The starting design was an antibody Fv set against an esterase/lipase family protein from Heyndrickxia ginsengihumi, whose sequence here may represent a single domain.

Target: MFLEEGVTIKVILIHGFNKTSKDMWTLENNLKQFGYECFSPDFELTYKEIEHSTAVLEEILEEMDTFHLKTDEKVHLIGHSTGGLVIRKLIANSKYVHKIGRLF

Starting design: VH: QVQLQESGPGLVKPSQTLSLTCTVSGGSISSDRYGWSWIRQPPGKGLEWIGVIAPGGKTKYSPSLKSRVSISWDTSKNQFSLKLSSVTPADTAVYYCARTVYNLGSQWLDYWGQGTMVTVSS VL: QSALTQPPSVSGTPGQSVTISCAGANNDLVKYYGISWYQQLPGTAPKLMIYKNSNRPSGIPDRFSGSKSGNTASLTISGLQAEDEADYYCASGSIKNPGVFGTGTKLTVL

Predicted complex (target, then binder):
Amino acid sequence: MFLEEGVTIKVILIHGFNKTSKDMWTLENNLKQFGYECFSPDFELTYKEIEHSTAVLEEILEEMDTFHLKTDEKVHLIGHSTGGLVIRKLIANSKYVHKIGRLF
Amino acid sequence: QVQLQESGPGLVKPSQTLSLTCTVSGGSISSDRYGWSWIRQPPGKGLEWIGVIAPGGKTKYSPSLKSRVSISWDTSKNQFSLKLSSVTPADTAVYYCARTVYNLGSQWLDYWGQGTMVTVSS
Amino acid sequence: QSALTQPPSVSGTPGQSVTISCAGANNDLVKYYGISWYQQLPGTAPKLMIYKNSNRPSGIPDRFSGSKSGNTASLTISGLQAEDEADYYCASGSIKNPGVFGTGTKLTVL
Repeated sequence: MFLEEGVTIKVILIHGFNKTSKDMWTLENNLKQFGYECFSPDFELTYKEIEHSTAVLEEILEEMDTFHLKTDEKVHLIGHSTGGLVIRKLIANSKYVHKIGRLF
Repeated sequence: QVQLQESGPGLVKPSQTLSLTCTVSGGSISSDRYGWSWIRQPPGKGLEWIGVIAPGGKTKYSPSLKSRVSISWDTSKNQFSLKLSSVTPADTAVYYCARTVYNLGSQWLDYWGQGTMVTVSS
Repeated sequence: QSALTQPPSVSGTPGQSVTISCAGANNDLVKYYGISWYQQLPGTAPKLMIYKNSNRPSGIPDRFSGSKSGNTASLTISGLQAEDEADYYCASGSIKNPGVFGTGTKLTVL
């Protein structure tokens, strides 16, 4: 896939359970060096809080769609370790599946 | 520096439509980074969010006011407006416009107008 | 009833510190979303003091600090001055729940 001039690929980084966005800093810094625009939210990620964290991610996708994504632009999701559980739960019911590109 | 200024009638009769305009200077209302909100404060009471207009003309409204409120913009004049229909004396308040910043599932209001008092009375 | 509850009033003497709390009724707004704080001097519009829990806009003195622990956010004003006498509001929200203001706190400087 070729990048169009002036288009920066946008990525949301989702940390694992009992972690924070700080645990994503090395990956975020590497991706920024390759020209990606990174968003690393902090979640209360425990097994008891997965529904709430999924709902917060859904609202982050609404924010991306409203303010950060152009009409046909997609955002990519990267889950570290158990962060992938949040992504899988989100995908099952999200209104914004059409705005999601690759999953990692 | 971004500045916001409310304008409109200070007195509105019950059952009529309250109509206010916010003029934005020092920045573009068309920016894709910001929402543009209306907030009100009845005399002696707390702040109440009314609604927001975002890029592409998307709007969100307070559930308690949704049936009566409309927010629109005129980007050529760098203005956005509030219409609140079927007003009663309970709608008496100072009305503020403000710029809303959205970031990673958070929001805040970084610039506010000075406010305009609207009284709903016969 | 507001989903963000603040004490109705707090007071302090010049030079001391005061803390204003902001508690969520059901955890969602305080625990999962960023908290902002606004100062409203008598007869004026609110002014942003803190955003995203602890960040200060340019021009806000560092004696104003914000923090969050669990379901409670706090605004701390150190080195209290007479001009700090005002109403203070916390707020939270996202695009889906776009604006929830706290109940407000009157700060009195004695």

Everything said here about structures, contacts and binding came from computational prediction, not from measurement. Heavy- and light-chain residues carry the prefixes H: and L: and are numbered sequentially along each chain; residues without a prefix belong to the target.

The Fv lay along an acidic, largely helical surface. In CDR-H2, H:Lys58 and H:Lys60 formed salt bridges with Asp65 and Glu62, while H:Ala54 and H:Pro55 rested against Phe67. CDR-H3 gathered around Glu63 and reached the strand residue Phe39. The light chain covered a stretch from Glu49 to Phe67, with several residues meeting at Glu59.

## Variant 1: L:Y33W

L:Tyr33 in CDR-L1, which lay against Glu59, became tryptophan. Predicted binding was essentially unchanged, and the starting design stayed in place. The variant could not be positioned reliably, so what the larger ring touched remained unknown.

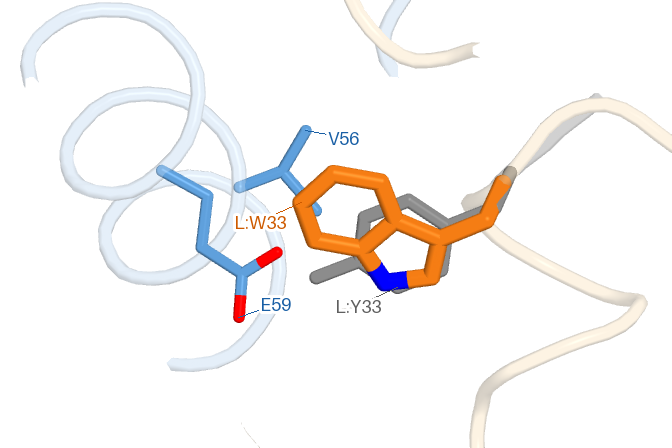
L:Y33W is overlaid on the earlier pose near Val56 and Glu59, with the old side chain gray, the new one orange and target residues blue. Dashes in these pictures mark polar contacts in a single prediction; some don't hold up in repeat predictions, and the text doesn't count them.

## Variant 2: H:L104R and H:S106R

Two arginines entered CDR-H3. H:Leu104 had contacted Phe39 and hydrogen-bonded to Glu63 through its backbone, whereas H:Ser106 only grazed Glu63. The pair was predicted to weaken binding. No dependable pose emerged. Putting a charge where leucine met an aromatic ring was a plausible cost, although the changes were not tested separately.

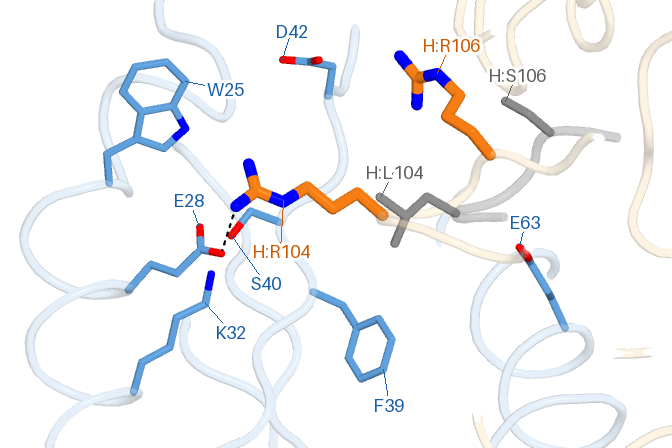
H:L104R and H:S106R are shown with target residues including Phe39, Asp42 and Glu63.

## Variant 3: H:Y102E

Glutamate replaced H:Tyr102, a CDR-H3 residue that leaned on Glu63 and Phe67. This variant underperformed in silico, and its placement was uncertain. The change probably removed useful aromatic packing while bringing a negative charge close to Glu63.

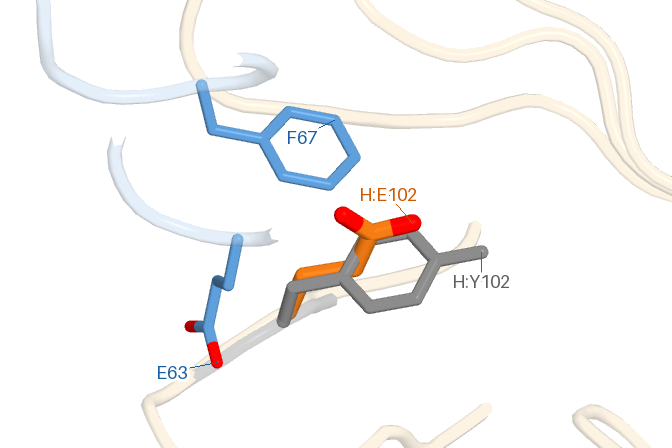
H:Y102E is overlaid on the earlier pose beside Glu63 and Phe67.

## Variant 4: H:G105A

H:Gly105, whose backbone hydrogen-bonded to Glu63, received a methyl group. The change was expected to reduce affinity. Without a trustworthy pose the cause stayed open, but glycine permits backbone angles and close approaches that other residues find difficult, and this loop may have needed either.

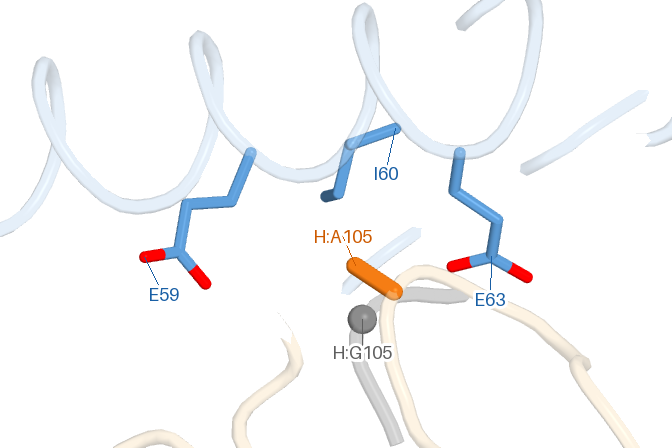
H:G105A is overlaid on the earlier pose near Glu59, Ile60 and Glu63.

## Variant 5: H:N103Y and H:S106R

H:Asn103, another backbone partner of Glu63, became tyrosine, and H:Ser106, at the fringe of that glutamate, became arginine. The result was a predicted gain, making this the best design so far.

Neither new side chain made much contact: H:Tyr103 brushed Glu63, with the backbone bond gone, and H:Arg106 brushed Asp42. Elsewhere, H:Leu104 reached Ser40, L:Tyr32 settled against Glu49, and the framework residue L:Lys68 formed a salt bridge with Glu44. The benefit may have come from this adjusted fit or from added positive charge near an acidic surface. Arginine's acceptance here also made H:L104R the likelier problem in variant 2.

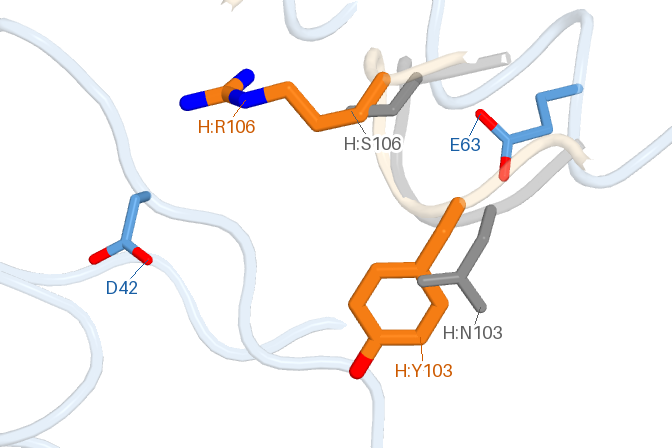
H:N103Y and H:S106R are shown with Asp42 and Glu63.

## Variant 6: H:G56K

Lysine replaced H:Gly56, a CDR-H2 residue with no consistent target contact. The variant outperformed the best design so far in silico, and the change was carried forward.

H:Lys56 formed a salt bridge with Asp65 and hydrogen bonds to the backbone of Asp65 and Leu69. Lysine suited this spot, where a helix gives way to a loop, because its long side chain can offer a positive charge to both a carboxylate and exposed carbonyls. L:Lys31 also met Glu44. These additions apparently outweighed the lost contacts of H:Ala54 with Phe67 and H:Leu104 with Ser40.

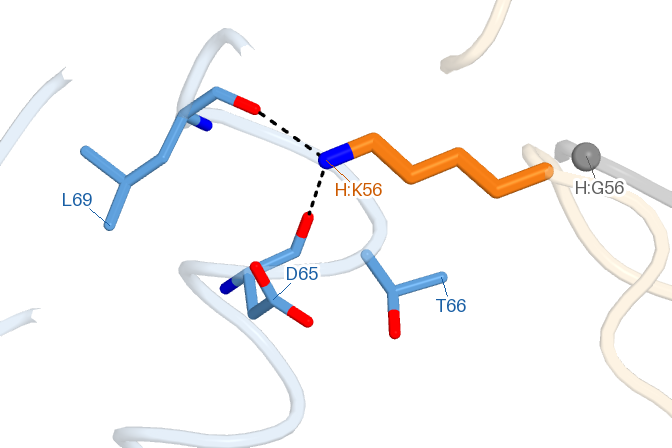
H:G56K is shown with Asp65, Thr66 and Leu69.

## Variant 7: H:G35R, H:R106K and L:I95L

H:Gly35 in CDR-H1 had only skimmed Phe67, as H:Arg106 had Asp42, while L:Ile95 in CDR-L3 sat against Glu59, Glu62 and Glu63. Changing them to arginine, lysine and leucine produced a large predicted loss.

H:Arg35 reached Phe67, and H:Lys106 remained peripheral. L:Leu95 stayed against Glu59 and Glu62 but left Glu63; it gained a backbone hydrogen bond to Glu59 while L:Lys96 lost one. These modest shifts did not explain so large a decline.

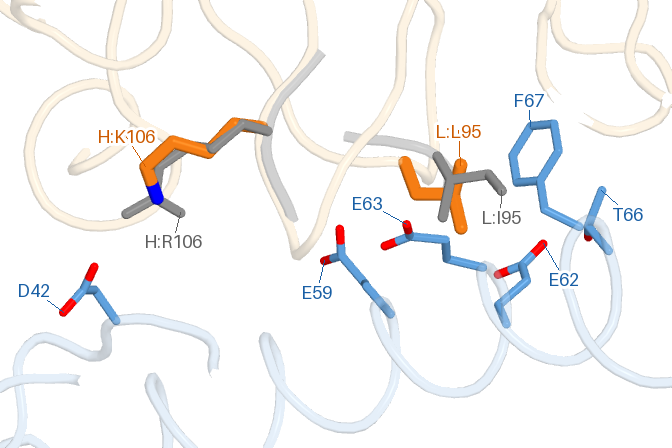
L:I95L and H:R106K are shown with Asp42, Glu59, Glu62, Glu63, Thr66 and Phe67.

## Variant 8: H:Y34E, L:Y33N and L:K96G

H:Tyr34 in CDR-H1 had made slight contact with Phe67. L:Tyr33 lay against Val56 and Glu59 and hydrogen-bonded to the latter. L:Lys96 touched Glu59 and bonded to it through its backbone, but also sat near the target's Lys95. Their replacement by glutamate, asparagine and glycine was expected to enhance affinity, and all three changes were kept.

H:Glu34 stayed marginal, L:Asn33 preserved a hydrogen bond to Glu59 with a smaller side chain, and L:Gly96 scarcely met Glu59 and Glu62. L:Asp28 gained a hydrogen bond to His52. Relief of the repulsion between the lysines may have helped, though no single change could be credited.

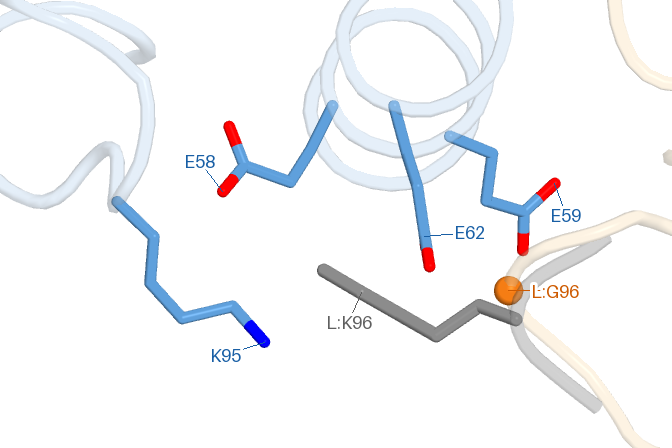
L:K96G is shown with the target's Glu58, Glu59, Glu62 and Lys95.

## Variant 9: L:K31R

Arginine replaced L:Lys31 in CDR-L1, which lay against Glu44 and formed a salt bridge with Glu49. By the model, this variant was much less likely to bind.

L:Arg31 held no lasting target contact. L:Tyr32 also lost Glu44, and L:Asn33 lost its bond to Glu59. Since the charge was conserved, the site seemed to depend on lysine's shape and reach, which arginine's broad guanidinium group did not reproduce.

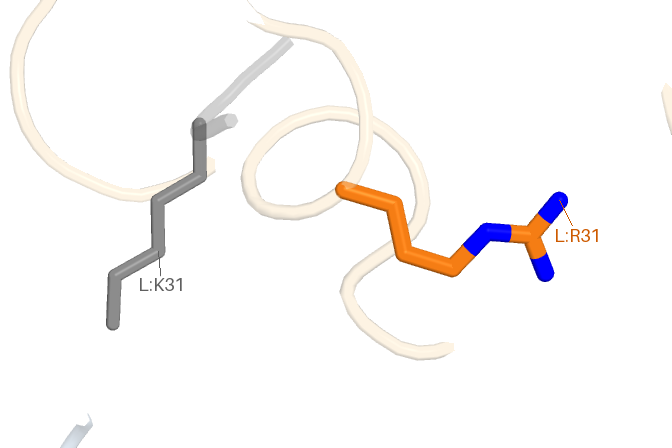
L:K31R is shown with the earlier binder overlaid on the new pose and no target residue near enough to draw.

## Variant 10: L:S94D

L:Ser94 in CDR-L3, hydrogen-bonded to Glu59, became aspartate. The change was predicted to weaken binding sharply, and no reliable pose was found. Serine can donate a hydrogen bond to a carboxylate, whereas aspartate would most likely repel it.

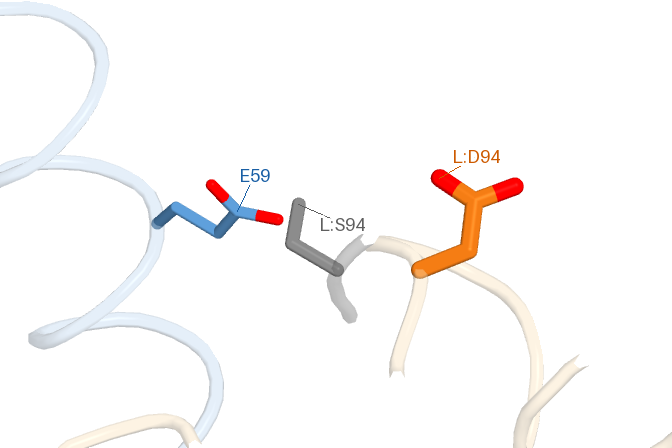
L:S94D is shown with Glu59.

## Variant 11: H:G105N and L:S94H

Asparagine replaced H:Gly105, the backbone partner of Glu63, and histidine replaced L:Ser94, the partner of Glu59. Together they underperformed the best design so far in silico.

Both hydrogen bonds survived, and H:Asn105 added contact with Val56 and Ile60. However, L:Asp28, L:Asn33 and L:Lys68 lost their links to His52, Glu59 and Glu44, and H:Lys56 came near the target's Lys99. The extra bulk may have nudged the Fv out of register.

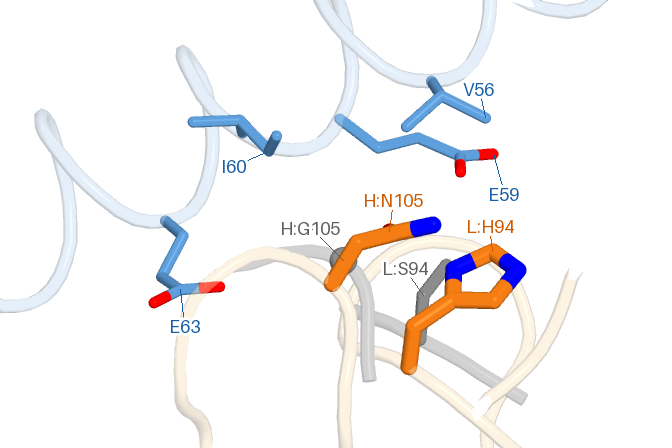
H:G105N and L:S94H are shown with Val56, Glu59, Ile60 and Glu63.

## Variant 12: H:Y102F and L:Y32I

H:Tyr102, against Glu63 and Phe67, lost its hydroxyl. L:Tyr32, which spanned Glu44, Glu49, His52 and Val56, became isoleucine. A large predicted loss followed.

H:Phe102 kept the same partners, but L:Ile32 retained only His52 and Val56. The shorter side chain's failure to reach the loop glutamates was the more visible cost, although the missing heavy-chain hydroxyl could also have mattered.

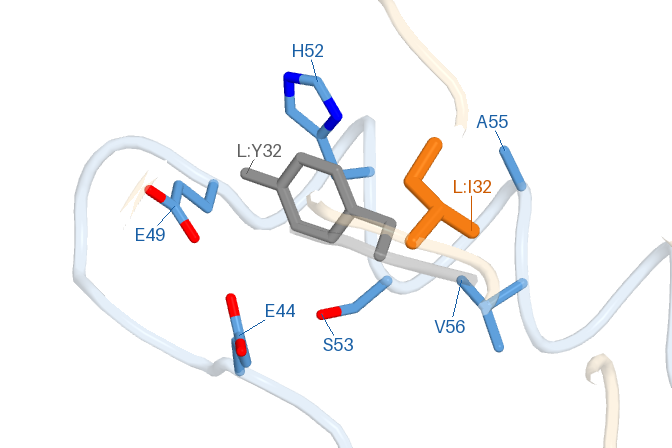
L:Y32I is shown with target residues including Glu44, Glu49, His52 and Val56.

## Variant 13: H:G105V and L:G96N

Two glycines gained side chains: H:Gly105, bonded to Glu63, became valine, and L:Gly96, at the edge of Glu59 and Glu62, became asparagine. This was expected to reduce affinity substantially.

H:Val105 kept the backbone bond and touched Val56 and Glu59, while L:Asn96 hydrogen-bonded to Glu59 and Glu62. Yet L:Asp28, L:Lys31 and L:Asn33 lost their bonds to His52, Glu49 and Glu59, and H:Lys56 again approached the target's Lys99. As in variant 11, new local contacts seemed to come at the expense of the wider fit.

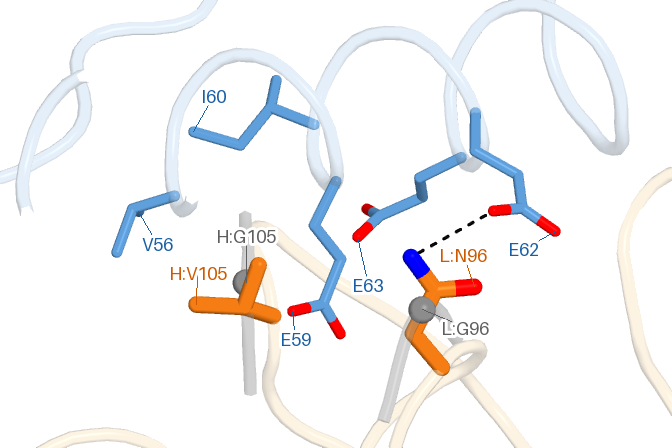
H:G105V and L:G96N are shown with Val56, Glu59, Ile60, Glu62 and Glu63.

## Variant 14: H:G105L and H:R106Y

Leucine replaced H:Gly105, with its backbone bond to Glu63, and tyrosine replaced H:Arg106, loosely adjacent to Asp42 and Glu63. The model made this variant far less likely to bind and gave no clear pose. The result fitted a preference for glycine at H:105, but removing the neighboring positive charge may have contributed.

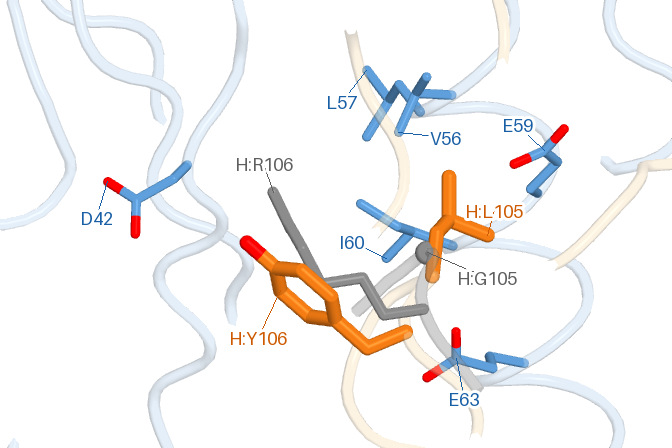
H:G105L and H:R106Y are overlaid on the earlier pose near target residues including Asp42, Val56, Ile60 and Glu63.

## Variant 15: H:P55Y, L:N33K and L:I95N

H:Pro55 had rested on Thr66 and Phe67, L:Asn33 had hydrogen-bonded to Glu59, and L:Ile95 had lain against Glu62, Glu63 and Phe67. With tyrosine, lysine and asparagine in their places, predicted binding weakened greatly.

The pose shifted. L:Lys33 formed a salt bridge with Glu59 and H:Arg33 met His68, but H:Tyr55 only grazed Leu69 and Lys70, and L:Asn95 drew away from its partners. L:Ser94 and L:Asn97 lost Glu59, and L:Lys68 lost Glu44. Disrupted nonpolar packing around Phe67 may have unseated the Fv.

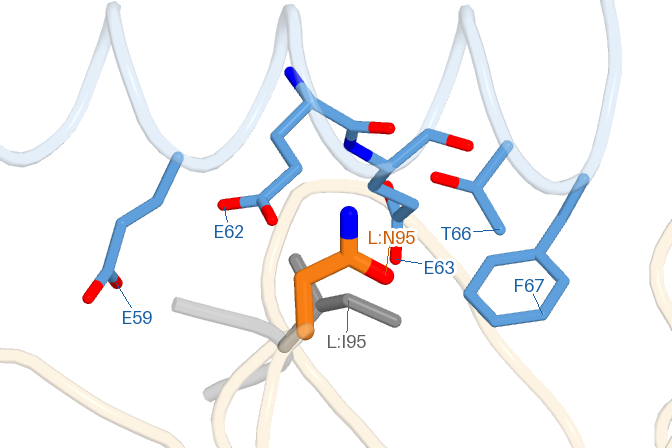
L:I95N is shown with Glu59, Glu62, Glu63, Thr66 and Phe67.

## What the predictions favored

The best design overall was variant 8, carrying H:Y34E, H:G56K, H:N103Y, H:S106R, L:Y33N and L:K96G. It was predicted to bind far better than the starting design, with moderate confidence in its modelled interface.

Final design: VH: QVQLQESGPGLVKPSQTLSLTCTVSGGSISSDREGWSWIRQPPGKGLEWIGVIAPKGKTKYSPSLKSRVSISWDTSKNQFSLKLSSVTPADTAVYYCARTVYYLGRQWLDYWGQGTMVTVSS VL: QSALTQPPSVSGTPGQSVTISCAGANNDLVKYNGISWYQQLPGTAPKLMIYKNSNRPSGIPDRFSGSKSGNTASLTISGLQAEDEADYYCASGSIGNPGVFGTGTKLTVL

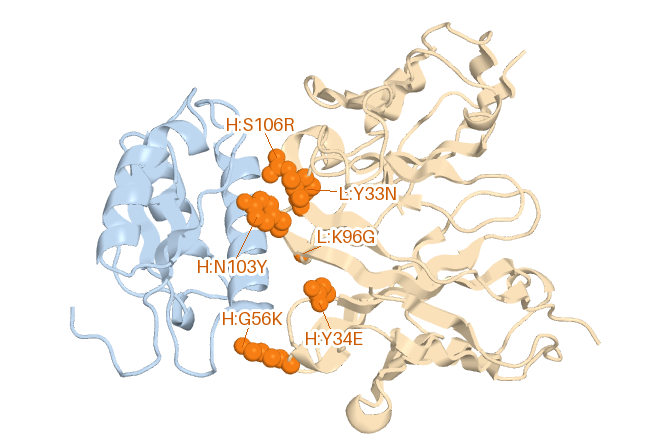
The final complex is shown with the target pale blue, the binder pale orange and side chains that differ from the start as orange spheres.

The predictions favored lysines placed where they could reach the target's acids: H:Lys56 and H:Lys58 at Asp65, H:Lys60 at Glu62, L:Lys31 at Glu49 and L:Lys68 at Glu44. Of these, H:Lys56 and L:Lys31 were supported by single changes. Around Glu59, the best design used small neutral hydrogen-bond donors, namely L:Asn33, L:Ser94 and L:Asn97.

Nonpolar and aromatic side chains carried the packing: H:Pro55, H:Tyr102 and L:Ile95 around Phe67, H:Leu104 against Phe39 and Pro41, and L:Tyr32 across His52, Val56 and the loop glutamates. Glu63 was held by the backbone of H:Leu104 and H:Gly105, and every variant replacing that glycine fared worse, though only alanine was tested alone.

The predictions argued against acids facing Glu59 or Glu63, any side chain at H:105 and arginine at L:31. More tentatively, they disfavored positive charge near the target's Lys95 or Lys99, and added bulk that won local contacts while loosening the light chain's hold.